How does a small helical protein settle against a surface that is both oily and positively charged? This site on a CRAL/TRIO N-terminal domain-containing protein from Pentapetalae mixes aromatic and aliphatic side chains, which favor burial, with lysines and arginines, which need water or a polar partner.

The target sequence: MGSNEKDGGRVEAIEDQQSLESNEIEKSKVGIMRALVEREDPSSKEVDDFMIRRFLRARDHDIEKASTLFLKYLSWKKSFMPNGSISESEIPRELAQNKLFMQGVDKKGRPIVVTYGGRHKHIKLEEFKRFVVYTLEKICARMPAGHESFIHCRSRRMGICQ

The starting minibinder, 71 residues long: MSLKELKQDLKNAIKNYDKEGYQDAARKIREKYKDSDINLLYRLAIKFAYQLDQRSEKKEAVELLDFFIPQ

Predicted complex (target, then binder):
Amino acid sequence: MGSNEKDGGRVEAIEDQQSLESNEIEKSKVGIMRALVEREDPSSKEVDDFMIRRFLRARDHDIEKASTLFLKYLSWKKSFMPNGSISESEIPRELAQNKLFMQGVDKKGRPIVVTYGGRHKHIKLEEFKRFVVYTLEKICARMPAGHESFIHCRSRRMGICQ
Amino acid sequence: MSLKELKQDLKNAIKNYDKEGYQDAARKIREKYKDSDINLLYRLAIKFAYQLDQRSEKKEAVELLDFFIPQ
């Protein structure tokens, strides 16, 4: 029904048939991959389809390679963050440095992350590693549904170390 | 040393790590930039970690920090 696609009187946009077919192919591969990884590691039932798609895209939609990568990630994750995530209480000294900020999204929906490298003080490598993972997971959670976006560039408006 | 050269080195390292392993790729970049100031090494490590994460290689991104961040 074409009338459901009107946006306040805007001219109807040309549909991208290629994009729709690629999305359907990817949906099929998500289902196949999920079945494979859940058979090997039942804890993967807790992972949403966005993460499965992310791994498929990382290996050019090769289901076997993506599944191997995903199972490796799950094994590492259980050891690195046994509670499933990094809490702010695990990284208080890194957060106190005020060196990284999420500042919305760009016009293509990509998260904007601003860093002030000059504020960094090395304290503990293990806390820093967890700060990096915490940051990367917050970026991933803010990505638009469907396709992964690249992080947009850093801003240089304030006291950034050269 | 320019940011353009650094970005190209990172892209090449990511592109080649399936052949050489990410540790070898990271070691090559660390050696090239080993005499750089610490803030550049810090930025280099974060940028490389971010590129690996874009490839769903978060484990490798975290392990890479051991090669780039001096104790």

Every structure and outcome here comes from computed predictions of the interface, not from measurement. Mutations are always in the binder, and each variant is built on and compared with the current lead, the best design up to that point.

## The loop between helices 3 and 4

Problem: What does Ser56→Gly do?

Solution: It gives a better predicted binder, which becomes the current lead. Serine hydrogen-bonds to the backbone of target Arg54 and rests against Phe55, whereas glycine only grazes target Phe55, Ala58 and Leu69. The contacts do not explain the gain; glycine may let the loop turn with less strain.

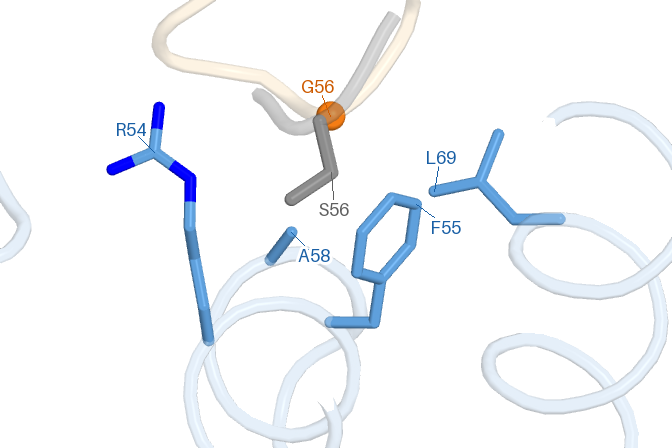
Ser56→Gly, with the old side chain in gray, the new residue in orange and target Arg54, Phe55, Ala58 and Leu69 in blue. Only one of the repeated predictions is pictured each time, with dashes for its possible hydrogen bonds; the text follows the consensus of the predictions, so the two can differ.

## Four charged positions

Problem: How does Lys15→Arg/Lys47→Ser/Asp53→Met/Asp66→Glu fare?

Solution: This is a far poorer predicted binder, with no reliable placement on the target. In the current lead, binder Asp53 and Asp66 form salt bridges with target Arg54 and Lys129 respectively, while neither mutated lysine makes steady contact. That casts suspicion on the aspartate replacements without isolating either.

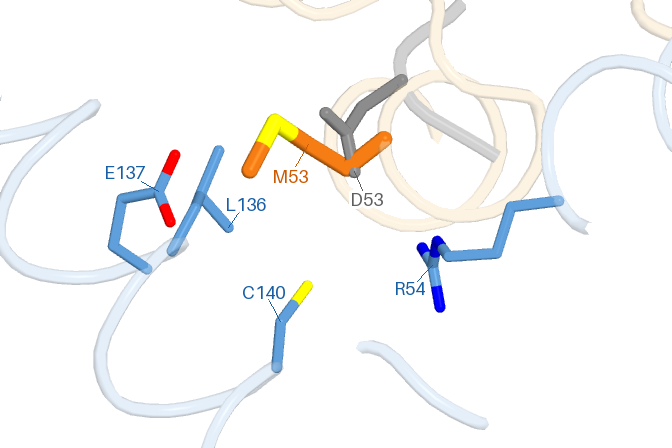
Asp53→Met beside target Arg54, Leu136, Glu137 and Cys140.

## Less polarity on two helices

Problem: What follows from Asn39→Gly/Tyr42→Phe/Asp53→Ser/Lys58→Met?

Solution: The variant is a better predicted binder, and all four mutations carry forward. On helix 4, binder Lys58 sits near the like charge of target Arg54; methionine removes that charge and nestles against target Tyr73, Trp76 and Leu136.

On helix 3, Phe42 gives up a hydrogen bond to target His122 but reaches Lys99, Thr115 and Phe131. Binder Ser53 loses the salt bridge, and Gly39 stays peripheral. Better nonpolar packing plausibly outweighs the lost polar bonds, though no single mutation can take the credit.

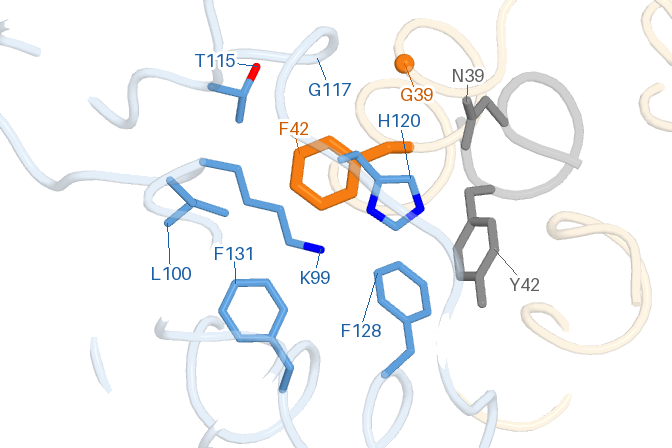
Tyr42→Phe and Asn39→Gly among target residues including Lys99, Gly117, His120 and Phe128.

## The ends of the chain

Problem: Does Leu3→Ser/Gln71→Glu matter?

Solution: Predicted binding is about the same, so the current lead stays. Binder position 3 has no steady contact in either form. The tail's contact with target Leu125 disappears with Glu71, suggesting that it contributes little.

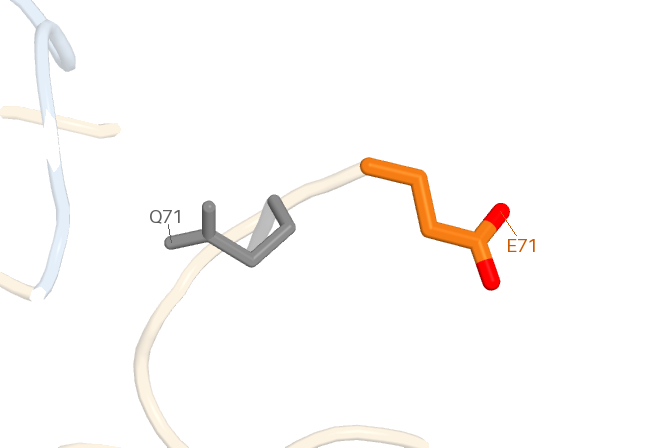
Gln71→Glu, with the old binder overlaid on the new pose and no target residue near enough to draw.

## In and around helix 4

Problem: What happens with Arg43→Gln/Val62→Lys/Leu65→Gly/Pro70→Ser?

Solution: A far poorer predicted binder results, without a dependable pose. In the current lead, Val62 and Leu65 cover a largely hydrophobic patch of target Trp76, Phe80, Phe128, Lys129 and Val132. Lysine would bring charge into it, while glycine removes packing and tends to loosen helices. Binder Arg43's hydrogen bond to target Ser155 is also at risk, so the cause may be shared.

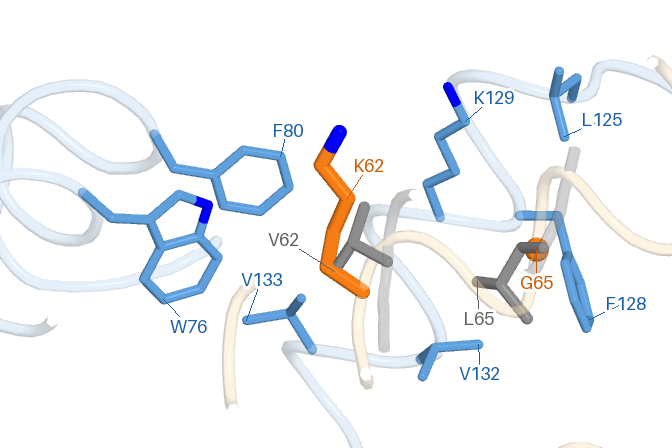
Val62→Lys and Leu65→Gly with target residues including Trp76, Phe80, Phe128 and Lys129.

## A hydroxyl and a proline

Problem: Where does Phe42→Tyr/Asp66→Pro rank?

Solution: It is a far better predicted binder and takes over as the current lead. Binder Tyr42 keeps the ring's contacts and adds target Gly117. On helix 4, Pro66 trades a salt bridge with target Lys129 for packing against Leu125.

Elsewhere, binder Tyr17, Ile46 and Tyr50 gain contacts with target Arg59, Val132 and Ile139 respectively, although Tyr50 loses a hydrogen bond. The helices may be settling differently against the site.

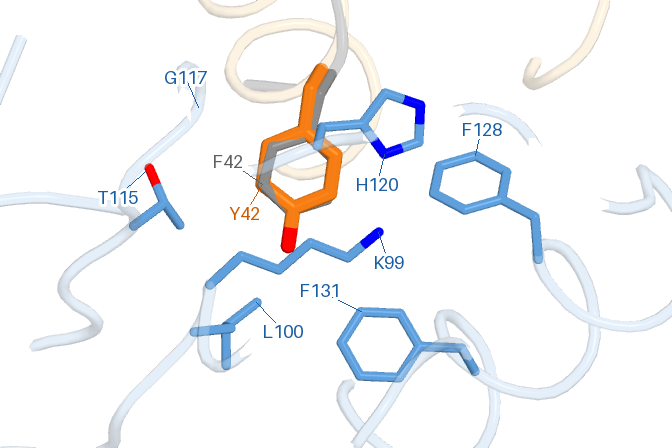
Phe42→Tyr among target residues including Thr115, Gly117, His120 and Phe128.

## Two substitutions on helix 3

Problem: What is the effect of Tyr50→Phe/Arg55→Gln?

Solution: The variant is a comparable predicted binder and is not kept. Phenylalanine lies against target Leu136 and Ile139 just as tyrosine does, so the hydroxyl looks dispensable. Binder position 55 hydrogen-bonds to target Arg59 through its own backbone, which glutamine preserves.

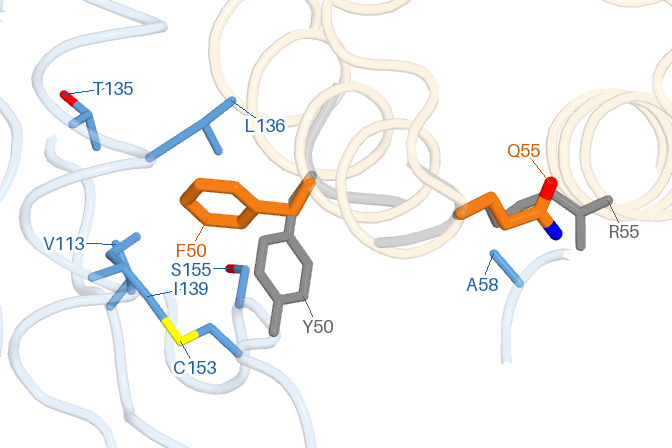
Tyr50→Phe and Arg55→Gln with target residues including Ala58, Leu136 and Ile139.

## A shift toward negative charge

Problem: How does Arg43→Ala/Pro66→Asp compare?

Solution: It is a poorer predicted binder, and the current lead holds. Binder position 43 only brushes the target either way. Asp66 regains its salt bridge with target Lys129 but leaves Leu125, and the packing gained by binder Tyr17 and Ile46 disappears. Proline probably suits this spot better than the charge pair, although the alanine could contribute.

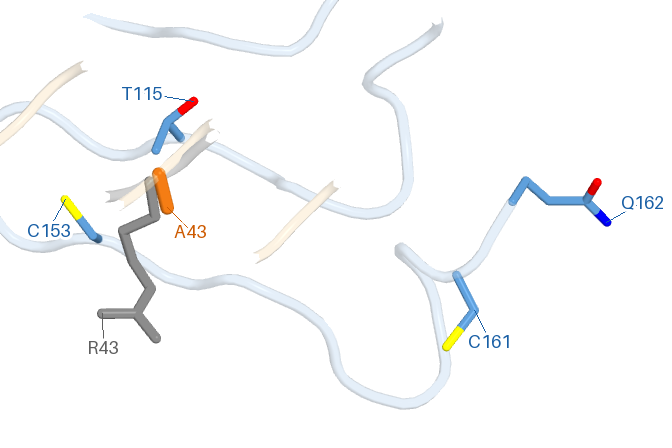
Arg43→Ala near target Thr115, Cys153, Cys161 and Gln162.

## Nonpolar groups on helix 4

Problem: What comes of Lys59→Val/Pro66→Phe?

Solution: The pair makes a far poorer predicted binder. Val59 still meets target Trp76, and Phe66 touches target Leu125 and Lys129, so local contacts explain little. Losses elsewhere, including binder Arg55's backbone hydrogen bond and Ile46's packing, suggest that the fit has shifted.

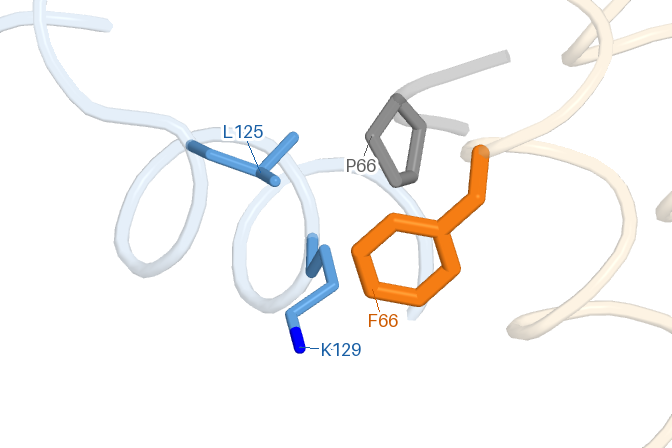
Pro66→Phe beside target Leu125 and Lys129.

## Size and charge together

Problem: How does the design respond to Ile46→Met/Ser53→Gln/Arg55→Glu/Val62→Tyr?

Solution: It becomes a far poorer predicted binder whose position on the target is uncertain. In the current lead, Ile46 touches target Val132, Val62 touches target Trp76 and Lys129, and positions 53 and 55 make backbone hydrogen bonds. Larger side chains may crowd these contacts, but their effects cannot be separated.

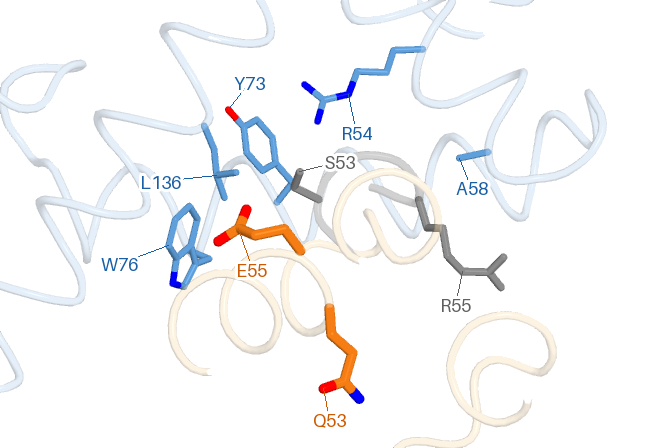
Arg55→Glu and Ser53→Gln, overlaid on the earlier design's pose, near target residues including Arg54, Ala58 and Leu136.

## Exchanging rings

Problem: What does Tyr50→His/Lys59→Tyr change?

Solution: Predicted binding is essentially unchanged, and neither mutation is kept. The smaller, more polar His50 retains target Leu136 but loses Ile139. Binder Tyr59 adds target Lys72 to its contact with Trp76, and binder Glu63 pairs with target Lys129. Gains and losses may cancel.

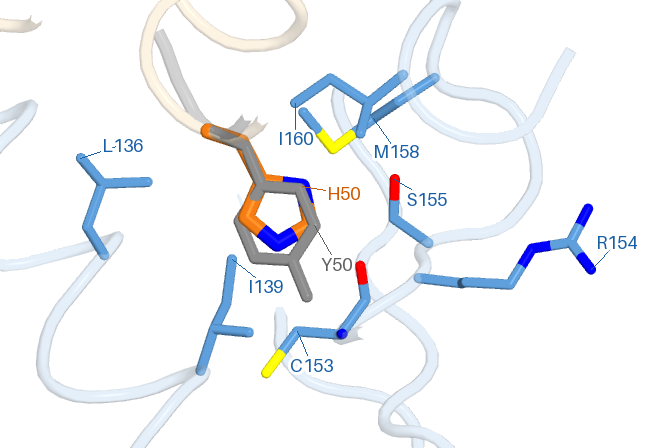
Tyr50→His with target residues including Leu136, Ile139 and Cys153.

## The margin of helix 3

Problem: Does Lys47→Glu/Gln54→Met alter the ranking?

Solution: This is neither a better nor a poorer predicted binder, so the current lead remains. The charge reversal falls at a position without steady target contact. Methionine turns a glancing contact with target Arg54 into firmer packing, apparently to little effect.

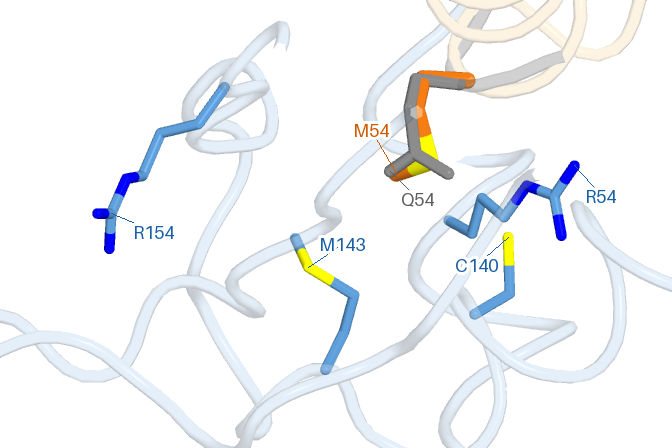
Gln54→Met near target Arg54, Cys140, Met143 and Arg154.

## Helix 4 and the tail

Problem: What about Val62→Tyr/Ile69→Asn?

Solution: The result is a far poorer predicted binder. Tyr62 adds a hydrogen bond to target Trp76 and reaches Phe80, but polar Asn69 abandons isoleucine's contact with target Phe128, and binder Arg55 loses its backbone hydrogen bond. The bulky ring may displace the binder, the tail may need its hydrophobic contact, or both.

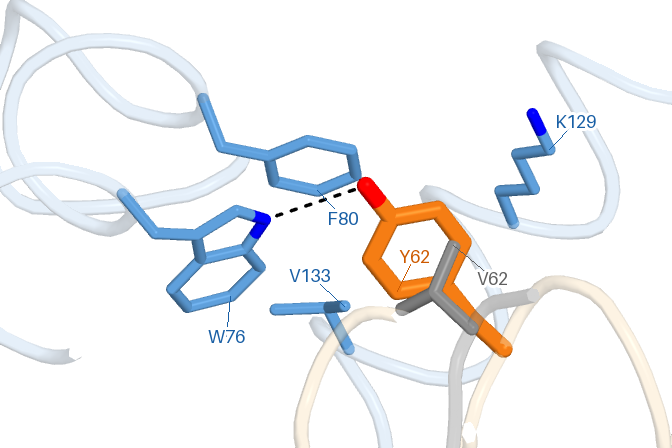
Val62→Tyr beside target Trp76, Phe80, Lys129 and Val133.

## Facing the target's arginines

Problem: How does Tyr17→Gly/Ser53→Asp turn out?

Solution: It yields a better predicted binder, now the current lead. Asp53 keeps the backbone hydrogen bond to target Arg54, restores the salt bridge to it and touches Leu136. The binder's loop loses Tyr17's contact with target Arg59, while binder Ala45, Met58 and Ile69 gain packing. Charge pairing is a tempting explanation, but the glycine may also matter.

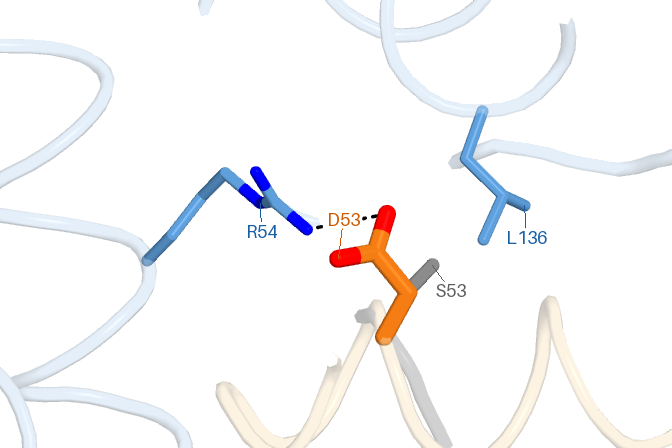
Ser53→Asp beside target Arg54 and Leu136.

## Redistributing aromatic bulk

Problem: What does Tyr42→Ser/Pro66→Trp bring?

Solution: This variant is a far poorer predicted binder. Serine hydrogen-bonds to target His120 but cannot span Lys99, Thr115, Gly117 and Phe128 as tyrosine does. Tryptophan, for all its size, contacts only target Leu125, as proline already does. Losing the ring at binder position 42 is a likely cost, though not an isolated one.

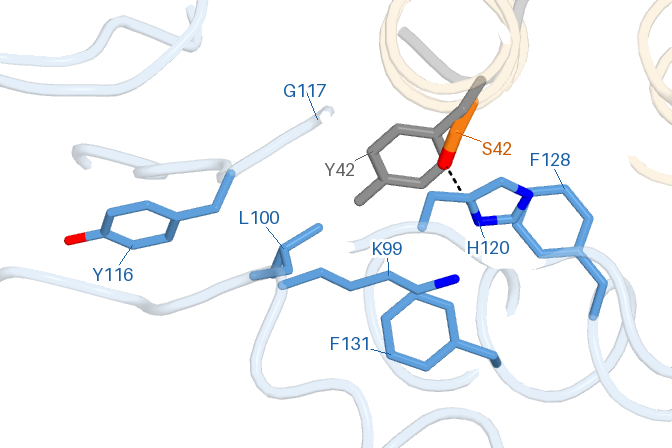
Tyr42→Ser among target residues including Lys99, Gly117, His120 and Phe128.

## Moving a glycine

Problem: Where does Gly39→Ser/Asp53→Gly land?

Solution: It is about as good a predicted binder as the current lead, which stays. Ser39 adds hydrogen bonds to the backbone of target Gly117 and Gly118. Binder Gly53 loses the salt bridge to target Arg54 but keeps the backbone hydrogen bond. Either the new bonds compensate, or the salt bridge matters only modestly.

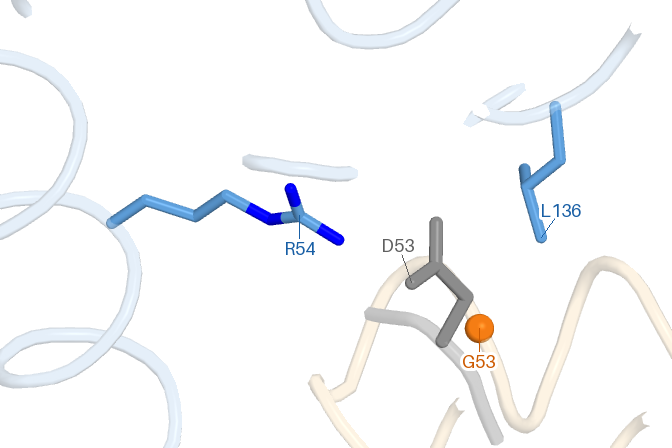
Asp53→Gly beside target Arg54 and Leu136.

## What this target wants

The best design overall carries Tyr17→Gly/Asn39→Gly/Ser56→Gly/Lys58→Met/Asp66→Pro, with Tyr42 and Asp53 back as they began. It is a far better predicted binder than the start, with a confidently modelled interface.

Its sequence: MSLKELKQDLKNAIKNGDKEGYQDAARKIREKYKDSDIGLLYRLAIKFAYQLDQRGEMKEAVELLPFFIPQ

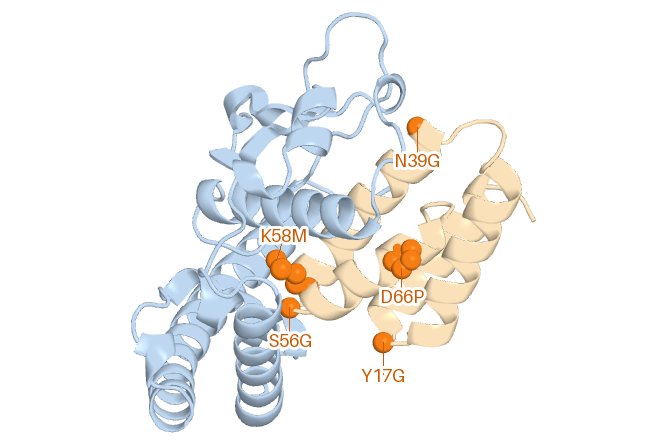
The whole final complex, with the target in pale blue, the binder in pale orange and side chains that differ from the start as orange spheres.

The predictions favor a mostly nonpolar face on binder helices 3 and 4. Helix 3 supplies an aromatic ring at position 42, against target His120 and Phe128, and a more interchangeable ring at 50, against target Leu136. Helix 4 supplies uncharged Met58, compact Val62 and aliphatic Leu65 around target Trp76 and Phe128, followed by Pro66 on target Leu125 and a hydrophobic Ile69 in the tail. Glycine is favored at binder position 56, the only mutation tested alone; the other preferences are inferred from combinations.

Around this face, binder Asp53, Glu57 and Glu60 pair with target Arg54, Arg59 and Lys72 respectively, although serine or glycine at 53 can be tolerated. The predictions argue against stripping the ring from binder position 42, putting long side chains at 53, adding charge or bulk at 62, removing the side chain at 65, or replacing Pro66 with an acid or a large aromatic. They favor side chains that fit together over the mere addition of a salt bridge or hydrogen bond.